The target is a secretion system C-terminal sorting domain-containing protein from Flavobacteriales. Its binding site is a face of β-strands bordered by loops, with aromatic side chains interspersed among acidic and polar ones. A 68-residue minibinder meets it mainly through its second helix, helped by its first helix and an N-terminal loop.

Target sequence: MKKVYTILLVAGSVISFAQNNTSFEASEGYIVGNMHSQNGWEVSEGNGAILNNQLVSDEQASDGSYSFKNGDQTDFSPKGFPVMGVTKTFEKPADYKNFTISFDAFVTKRNGADFEFTLYTINPDTDEFNPVAGLGMENRGYLYITKDIEYGFDYADAAEGWAINKWNNFRIEVKENEIKYYLNDNLVYTGDNFTKMNIHGLTILHNNYGGDAYYDNFKFNTDDLAVNQIEHKEFKLYPNPVNDYLNFDGNFHEQISTIEVLNTAGQLVLKSDNSVKQLNTSSLSSGVYIVKIKLKDGKMMTRKIIKK

Starting binder: MGEFQGIDDDMSYEEIIATLQKNIENLIEQIAENKGTTHGIMLESLLFAARIYVEKYRRLLEEERRRQ

Computed backbone of the complex, before any changes:
Amino acid sequence: MKKVYTILLVAGSVISFAQNNTSFEASEGYIVGNMHSQNGWEVSEGNGAILNNQLVSDEQASDGSYSFKNGDQTDFSPKGFPVMGVTKTFEKPADYKNFTISFDAFVTKRNGADFEFTLYTINPDTDEFNPVAGLGMENRGYLYITKDIEYGFDYADAAEGWAINKWNNFRIEVKENEIKYYLNDNLVYTGDNFTKMNIHGLTILHNNYGGDAYYDNFKFNTDDLAVNQIEHKEFKLYPNPVNDYLNFDGNFHEQISTIEVLNTAGQLVLKSDNSVKQLNTSSLSSGVYIVKIKLKDGKMMTRKIIKK
Amino acid sequence: MGEFQGIDDDMSYEEIIATLQKNIENLIEQIAENKGTTHGIMLESLLFAARIYVEKYRRLLEEERRRQ
Repeated sequence: MKKVYTILLVAGSVISFAQNNTSFEASEGYIVGNMHSQNGWEVSEGNGAILNNQLVSDEQASDGSYSFKNGDQTDFSPKGFPVMGVTKTFEKPADYKNFTISFDAFVTKRNGADFEFTLYTINPDTDEFNPVAGLGMENRGYLYITKDIEYGFDYADAAEGWAINKWNNFRIEVKENEIKYYLNDNLVYTGDNFTKMNIHGLTILHNNYGGDAYYDNFKFNTDDLAVNQIEHKEFKLYPNPVNDYLNFDGNFHEQISTIEVLNTAGQLVLKSDNSVKQLNTSSLSSGVYIVKIKLKDGKMMTRKIIKK
Repeated sequence: MGEFQGIDDDMSYEEIIATLQKNIENLIEQIAENKGTTHGIMLESLLFAARIYVEKYRRLLEEERRRQ
């Protein structure tokens, strides 16, 4: 498709991509707090619990008001390992022959942690995880690039490297036979497409060695042919606080494929595999919960509720 | 979950590599227990990162030995 237009009034013309752009904003359904189960993001575990410093944050932003904080886990005993952070599985695999992603990253400390971004594939026949592409903001200021599935890497040609306490832009262009990496719009590495498999998701990792990173302004497939996507309209859950029954606004419930309710520890406490006009919350104890909603088009959304 | 060993500033490169290799053994066991889950995907990504770190520290060790 050479020409794609933003069509706000025609629902049937919405193009569903493997992953929609995000800047982690409230208008997209994000809430300041643990990133776990917000719009399809999953936080890593440590010591039997979901780690607590991987956040939707209002402390820094390159776009809008919020960003993802890949925060240091000061109460988590291992330093320099294990690597921790988030994963996002795409609703459908992205085509490896033509895929572009860009994002901004802000790192608070030199000579602390390494921060790694990986695009991954899951082989549908073997369930084997493999990297498709990856870059690391190495603690001394280098940028390293994943070059093969055998754990090789090269340092990118980035004369001064990436800067701390500033937003750095990264762009990765995946083509059938090559992958190009850009830092602040400068081409800094070209490598082979060593996997040649569709992209199932991404991970963002922190090796817990001091300092934080913030990620923002994710854009997917925004090359020559990309246009603005039509965002899903906001919907409301009510009442909030809720006594027994949680209602969906209007007929929005018809777009829902699954509903999950998580407690503040990230444990699933209620699930519905069908669209419903009401969710019965009478079994829940008083407290704060995250309602995770998967739409039929694959988009994930979250809302915080208070149970009375 | 199994415990991982940390790395600190006063460890030699040899000690860091050995620690990472022990953590990799632990990760492989946990991956086998969590195959097909989101937690398993996170563990696979951690394993990949750990193996990159082993290679990084092997290069640093080689550089250190060349200077001596």

The structures here are computer models, so every effect on binding is a prediction, not a measurement. Each mutant is compared with the reference, the best binder up to that point, which is initially the starting sequence. All substitutions are in the binder.

In F4V/D8E/E44I, two substitutions fall in the loop, where F4 rests on target F81 and D8 grazes target Y209. The third replaces E44 of the second helix, which lies against target F129. The mutant is predicted to weaken binding greatly. V4 and I44 keep their partners, but E8 has no steady contact, and binder D9 loses its hydrogen bond to target Y209. The loop's hold may have loosened, though no single substitution can be blamed.

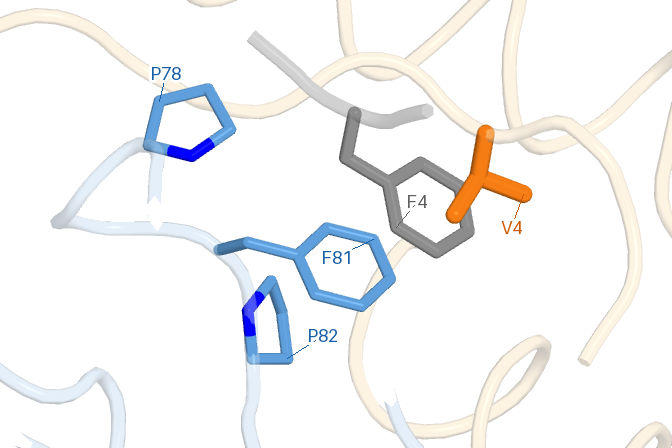
F4V beside target P78, F81 and P82, with the old side chain in gray, the new one in orange and target residues in blue. Throughout, dashed lines are the polar contacts of just the one model drawn; the text goes by what most predictions agree on, which may be fewer bonds.

F48H changes a second-helix ring that sits against target P131, T146 and Y151. Predicted binding is essentially unchanged. Histidine gives up T146 but forms a hydrogen bond to target E116, perhaps trading some packing for a polar contact of similar worth.

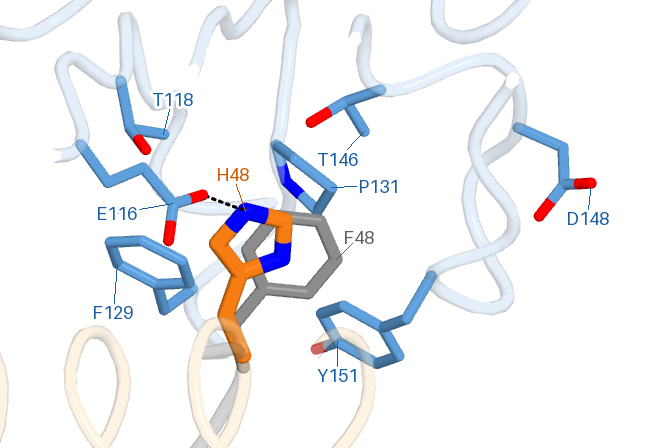
F48H among target E116, P131, T146 and Y151.

L60Q alters a residue late in the same helix that only brushes target R140. It makes no appreciable difference to predicted binding. Glutamine stays equally remote, suggesting a peripheral position.

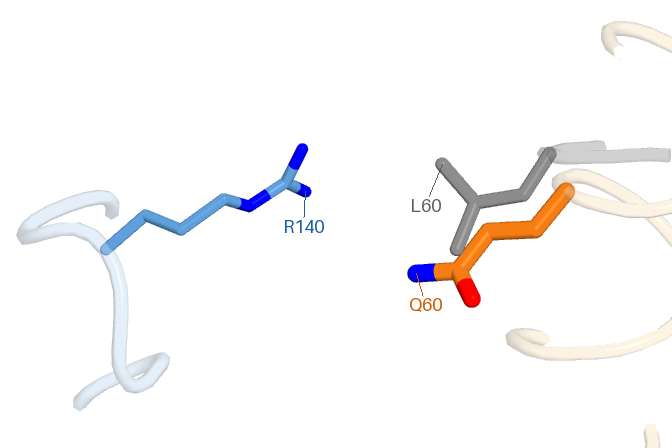
L60Q near target R140.

F4I/R51K/Y53F replaces the ring on target F81, an arginine hydrogen-bonded to target Y151, and a tyrosine lying against target D114, E116 and N207. Together they are predicted to weaken binding. I4 adds target P78 and F53 keeps the tyrosine's neighbors, while K51 touches Y151 without the hydrogen bond. That loss is a plausible cause, although it is not isolated here.

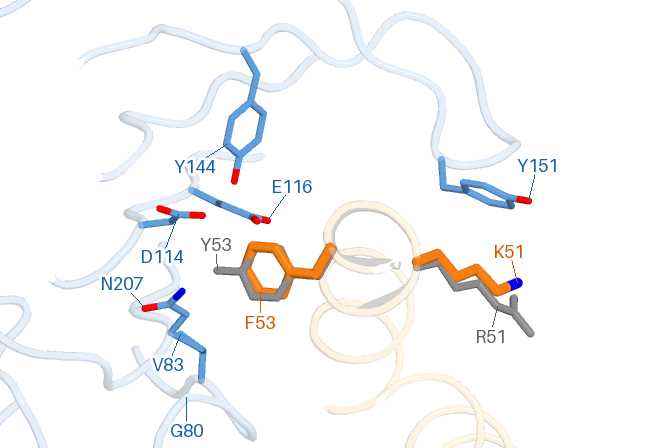
Y53F and R51K with target D114, E116, Y151 and N207.

In E3D/D9G/M42W, the original E3 skims target N47, D9 hydrogen-bonds to target Y209, and M42 in the second helix covers target S44, V86 and T87. Weaker binding is predicted. Tryptophan leaves T87 and spreads onto target M84, G85 and L205, but glycine loses the bond to Y209. The broader contact may not repay a less firmly held loop.

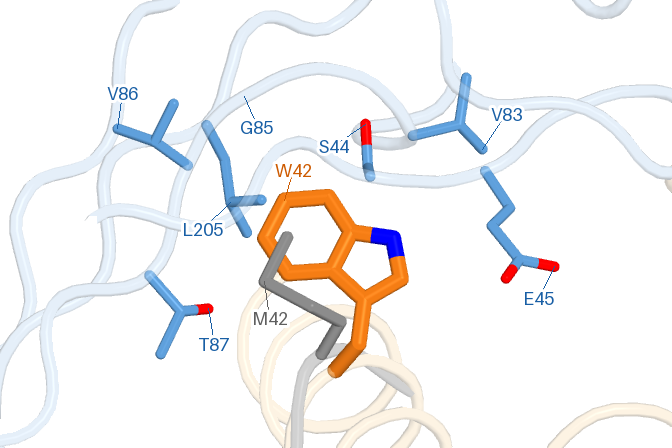
M42W over target S44, G85, V86, T87 and L205.

R59W replaces an arginine that lies on target F153 and hydrogen-bonds to its backbone. This substitution is predicted to weaken binding sharply. Tryptophan loses both interactions and settles on target Y155. A long, flexible hydrogen-bond donor probably reaches that backbone in a way the rigid indole cannot.

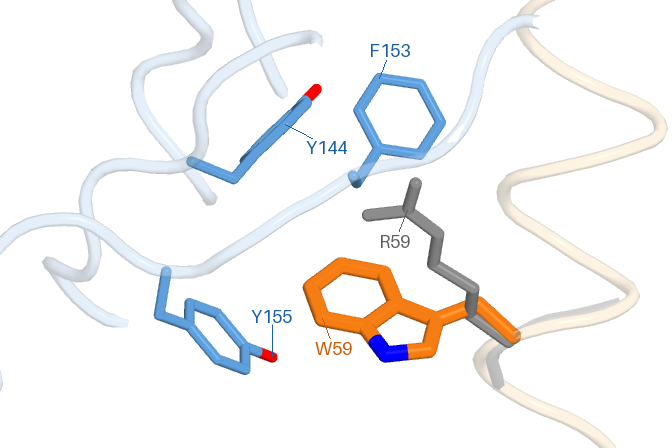
R59W with target F153 and Y155, the old binder superimposed on the new pose.

E44L/A49F/A50I changes three second-helix residues: E44 on target F129, A49 just within reach of target E116 and L205, and A50 on target F81. The predicted result is much weaker binding. L44 and I50 retain their partners, while F49 presses against target E116, L205, H206 and N207, and binder L27 leaves target F81. Larger side chains in place of the alanines may crowd the helix against the target.

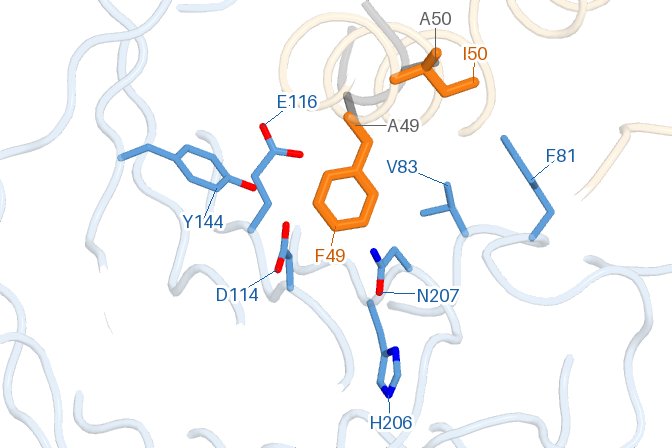
A49F and A50I with target F81, E116, H206 and N207.

G6M/I52Q/K56N alters a loop glycine that grazes target P78 and K79, an isoleucine nestled among target Y144, Y151 and F153, and a lysine forming salt bridges with target D114 and E138. The mutant is predicted to weaken binding severely. Its placement on the target is too uncertain for new contacts to be read. Removing both a hydrophobic anchor and a complementary charge could explain this, but their shares are unknown.

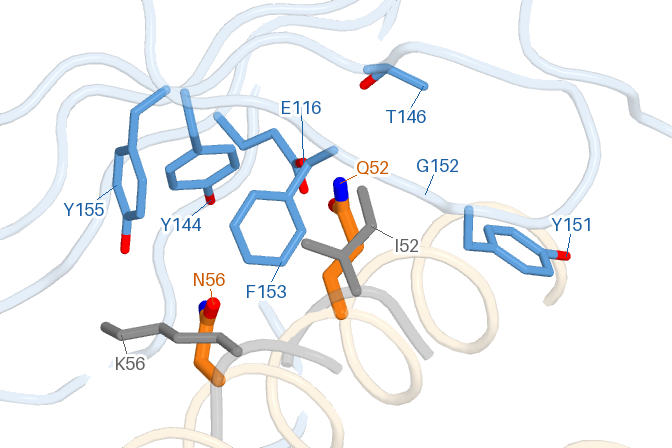
K56N and I52Q, with target E116, Y144, Y151 and F153.

Y53L, made alone, removes the ring lying against target D114, E116 and N207. It is predicted to strengthen binding, and the mutant becomes the reference. Leucine makes only glancing contact with target G80, D114 and N207, while binder K56 gains a hydrogen bond to target N139. A bulky ring may fit this acidic, polar patch poorly, so that withdrawing it lets neighboring residues settle.

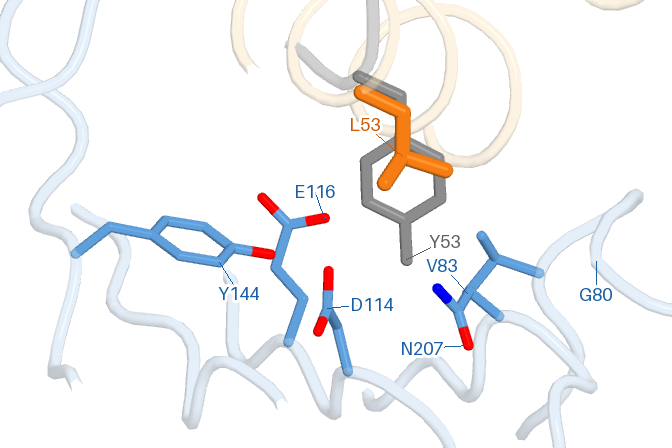
Y53L near target G80, D114, E116 and N207.

R51D, on this new reference, reverses the charge of the residue hydrogen-bonded to target Y151. Binding is predicted to weaken. Aspartate still touches the tyrosine but, like lysine earlier, makes no hydrogen bond. Arginine's reach and guanidinium group therefore seem to matter beyond charge alone.

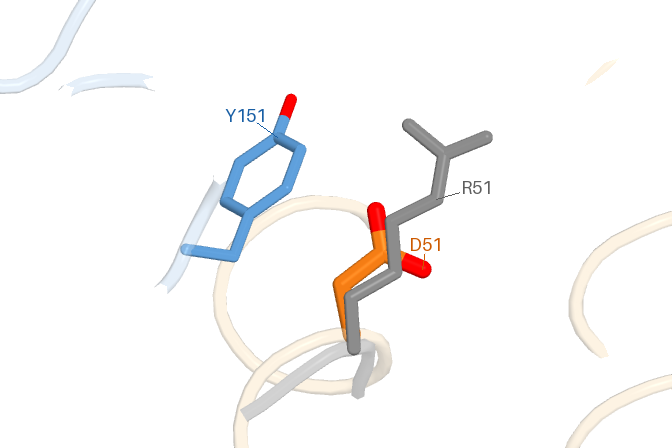
R51D beside target Y151.

F4M/I7D/M42R changes F4, now on target P78, F81 and P82; I7, which touches target G80 and Y209 and pairs its backbone with target K79; and M42, now on target V43, S44 and T87. A large loss of binding is predicted. The binder shifts, and neither M4 nor D7 holds a steady contact. R42 forms a salt bridge with target E42, which apparently cannot replace the lost packing and loop hydrogen bonds.

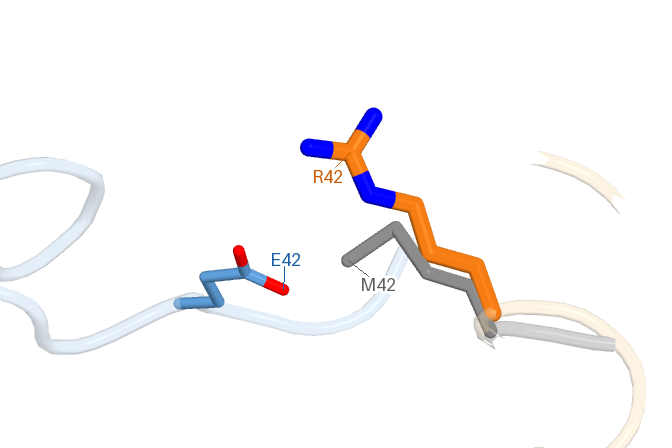
M42R with target E42, the old binder overlaid on the new pose.

D8Y places an aromatic ring at a loop position that scarcely reaches target Y209. It is predicted to weaken binding. Tyrosine makes the same marginal contact, so the contacts leave this result unexplained.

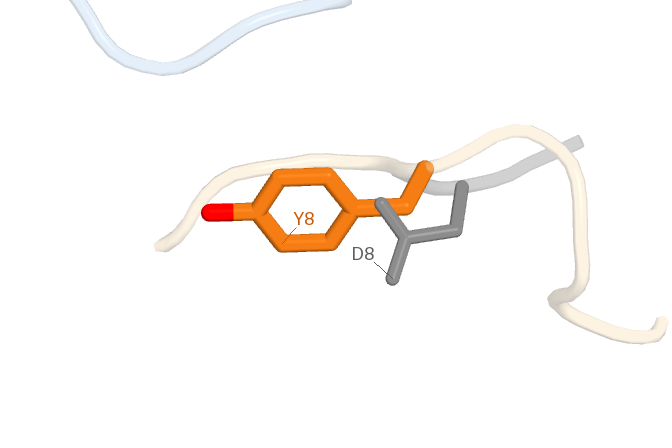
D8Y, with no target residue close enough to be drawn.

In F4M/A49V/R59K, the residues replaced are F4 on target P78, F81 and P82, A49 on target V83, and R59 on target F153. This combination is predicted to weaken binding markedly. Lysine preserves the hydrogen bond to the F153 backbone. M4, however, keeps only F81, V49 meets target E116 and L205, and binder D9 loses its bond to target Y209. A looser loop and crowding at position 49 are both possible causes.

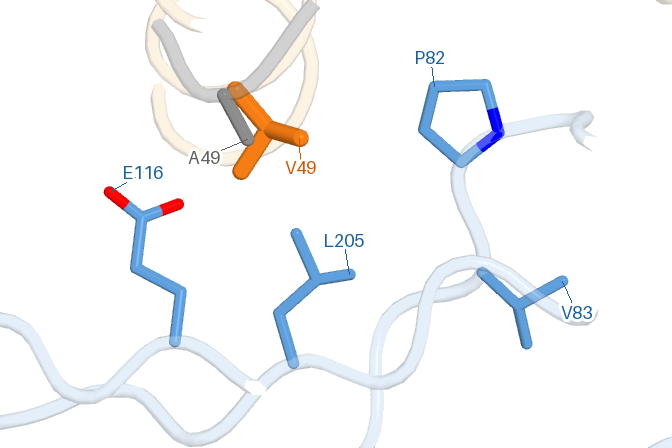
A49V among target P82, V83, E116 and L205.

S45Y enlarges a small second-helix residue tucked against target F129 and T203. The models predict far weaker binding. Tyrosine keeps F129, reaches target T87 and hydrogen-bonds to target T89, but the binder moves and its R51 loses the bond to target Y151. The ring is probably too large to fit without displacing the helix.

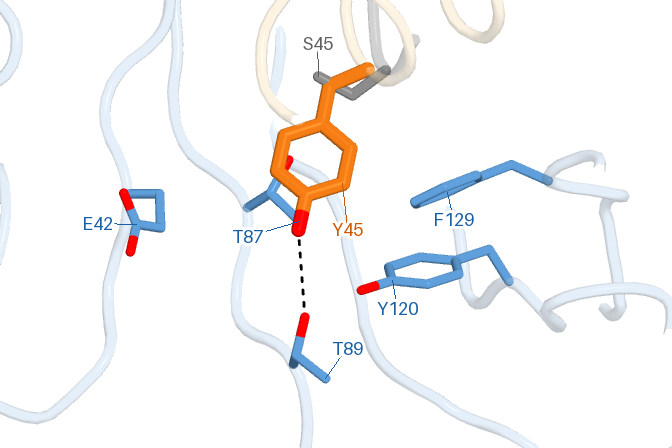
S45Y with target T87, T89 and F129, the old binder superimposed on the new pose.

G6D/H39Q/M42L changes the glycine skimming target P78 and K79, a second-helix histidine against target E45, and the methionine on target V43, S44 and T87. Stronger binding is predicted, and all three substitutions join Y53L in the reference. D6 hydrogen-bonds to target S77 and the K79 backbone, while Q39 bonds to the backbone of target V43 and E45. L42 covers target S44, G85, V86 and T87. Added polar anchors and snugger packing may both help, but the credit cannot be divided.

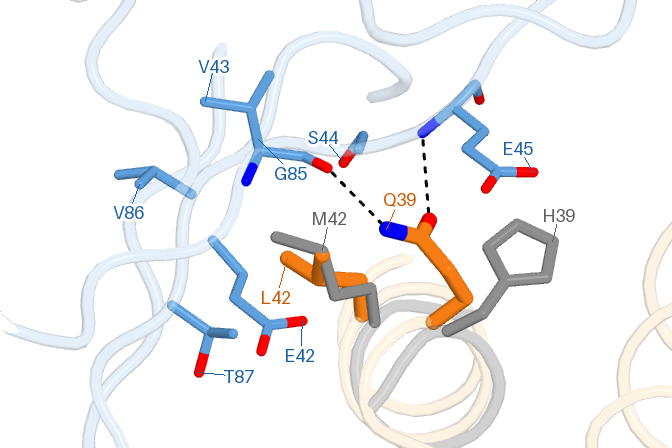
M42L and H39Q with target V43, S44, E45, G85, V86 and T87.

E44D shortens the acidic side chain lying against target F129. Predicted binding stays about level, and the reference stands. Aspartate keeps the contact, which seems insensitive to this difference in length.

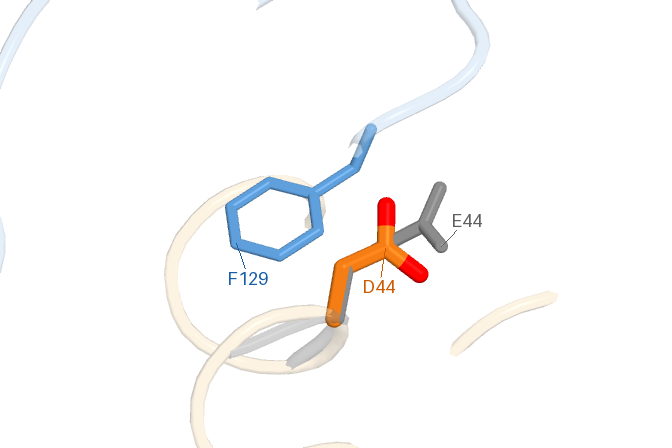
E44D beside target F129.

F4I/L42M/R51Q replaces F4 on target P78 and F81, L42 on target S44, G85, V86 and T87, and R51, hydrogen-bonded to target Y151. The mutant is predicted to weaken binding. I4 loses F81, M42 loses G85 and V86, and Q51 touches Y151 without a hydrogen bond. Any of these losses could contribute.

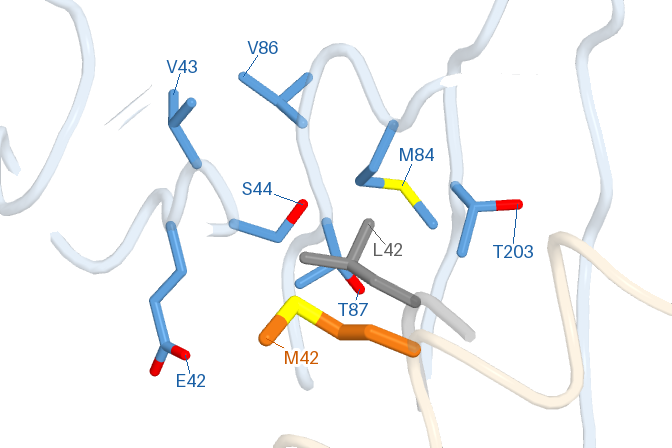
L42M with target S44, V86 and T87.

The best design overall is G6D/H39Q/M42L/Y53L. It has a confidently modeled interface and is predicted to bind much more strongly than the starting binder.

Final binder: MGEFQDIDDDMSYEEIIATLQKNIENLIEQIAENKGTTQGILLESLLFAARILVEKYRRLLEEERRRQ

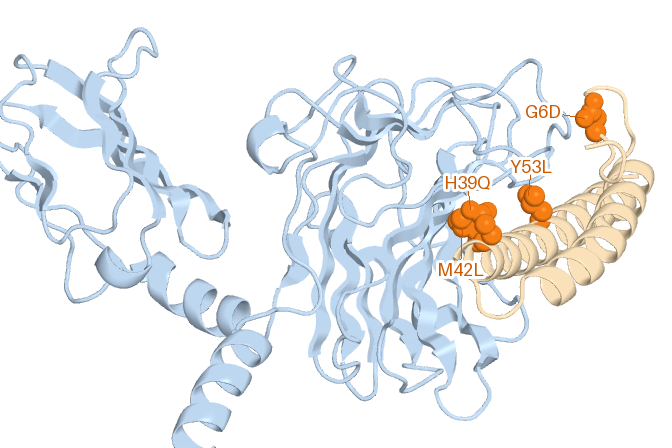
The final complex, with the target in pale blue, the binder in pale orange and side chains that differ from the start as orange spheres.

The predictions favor a binder whose second helix combines hydrophobic packing with well-placed polar groups. Single substitutions give the clearest guidance: arginine at 51 for target Y151, arginine over tryptophan at 59 for the target F153 backbone, a small residue at 45, and leucine over tyrosine at 53. Position 48 accepts phenylalanine or histidine, 44 either acid, and 60 leucine or glutamine.

Combined substitutions suggest, less firmly, leucine at binder position 42, isoleucine at 52 among the target's aromatic rings, and lysine at 56 for target D114 and E138. They also favor Q39 and D6 as hydrogen-bonding anchors, and a binder loop that keeps F4 on target F81, I7 along target K79 and G80, and D9 on target Y209. The changes to avoid are added bulk at 45 and probably at 49 and 50, tyrosine at 8, and new contacts that cost these anchors.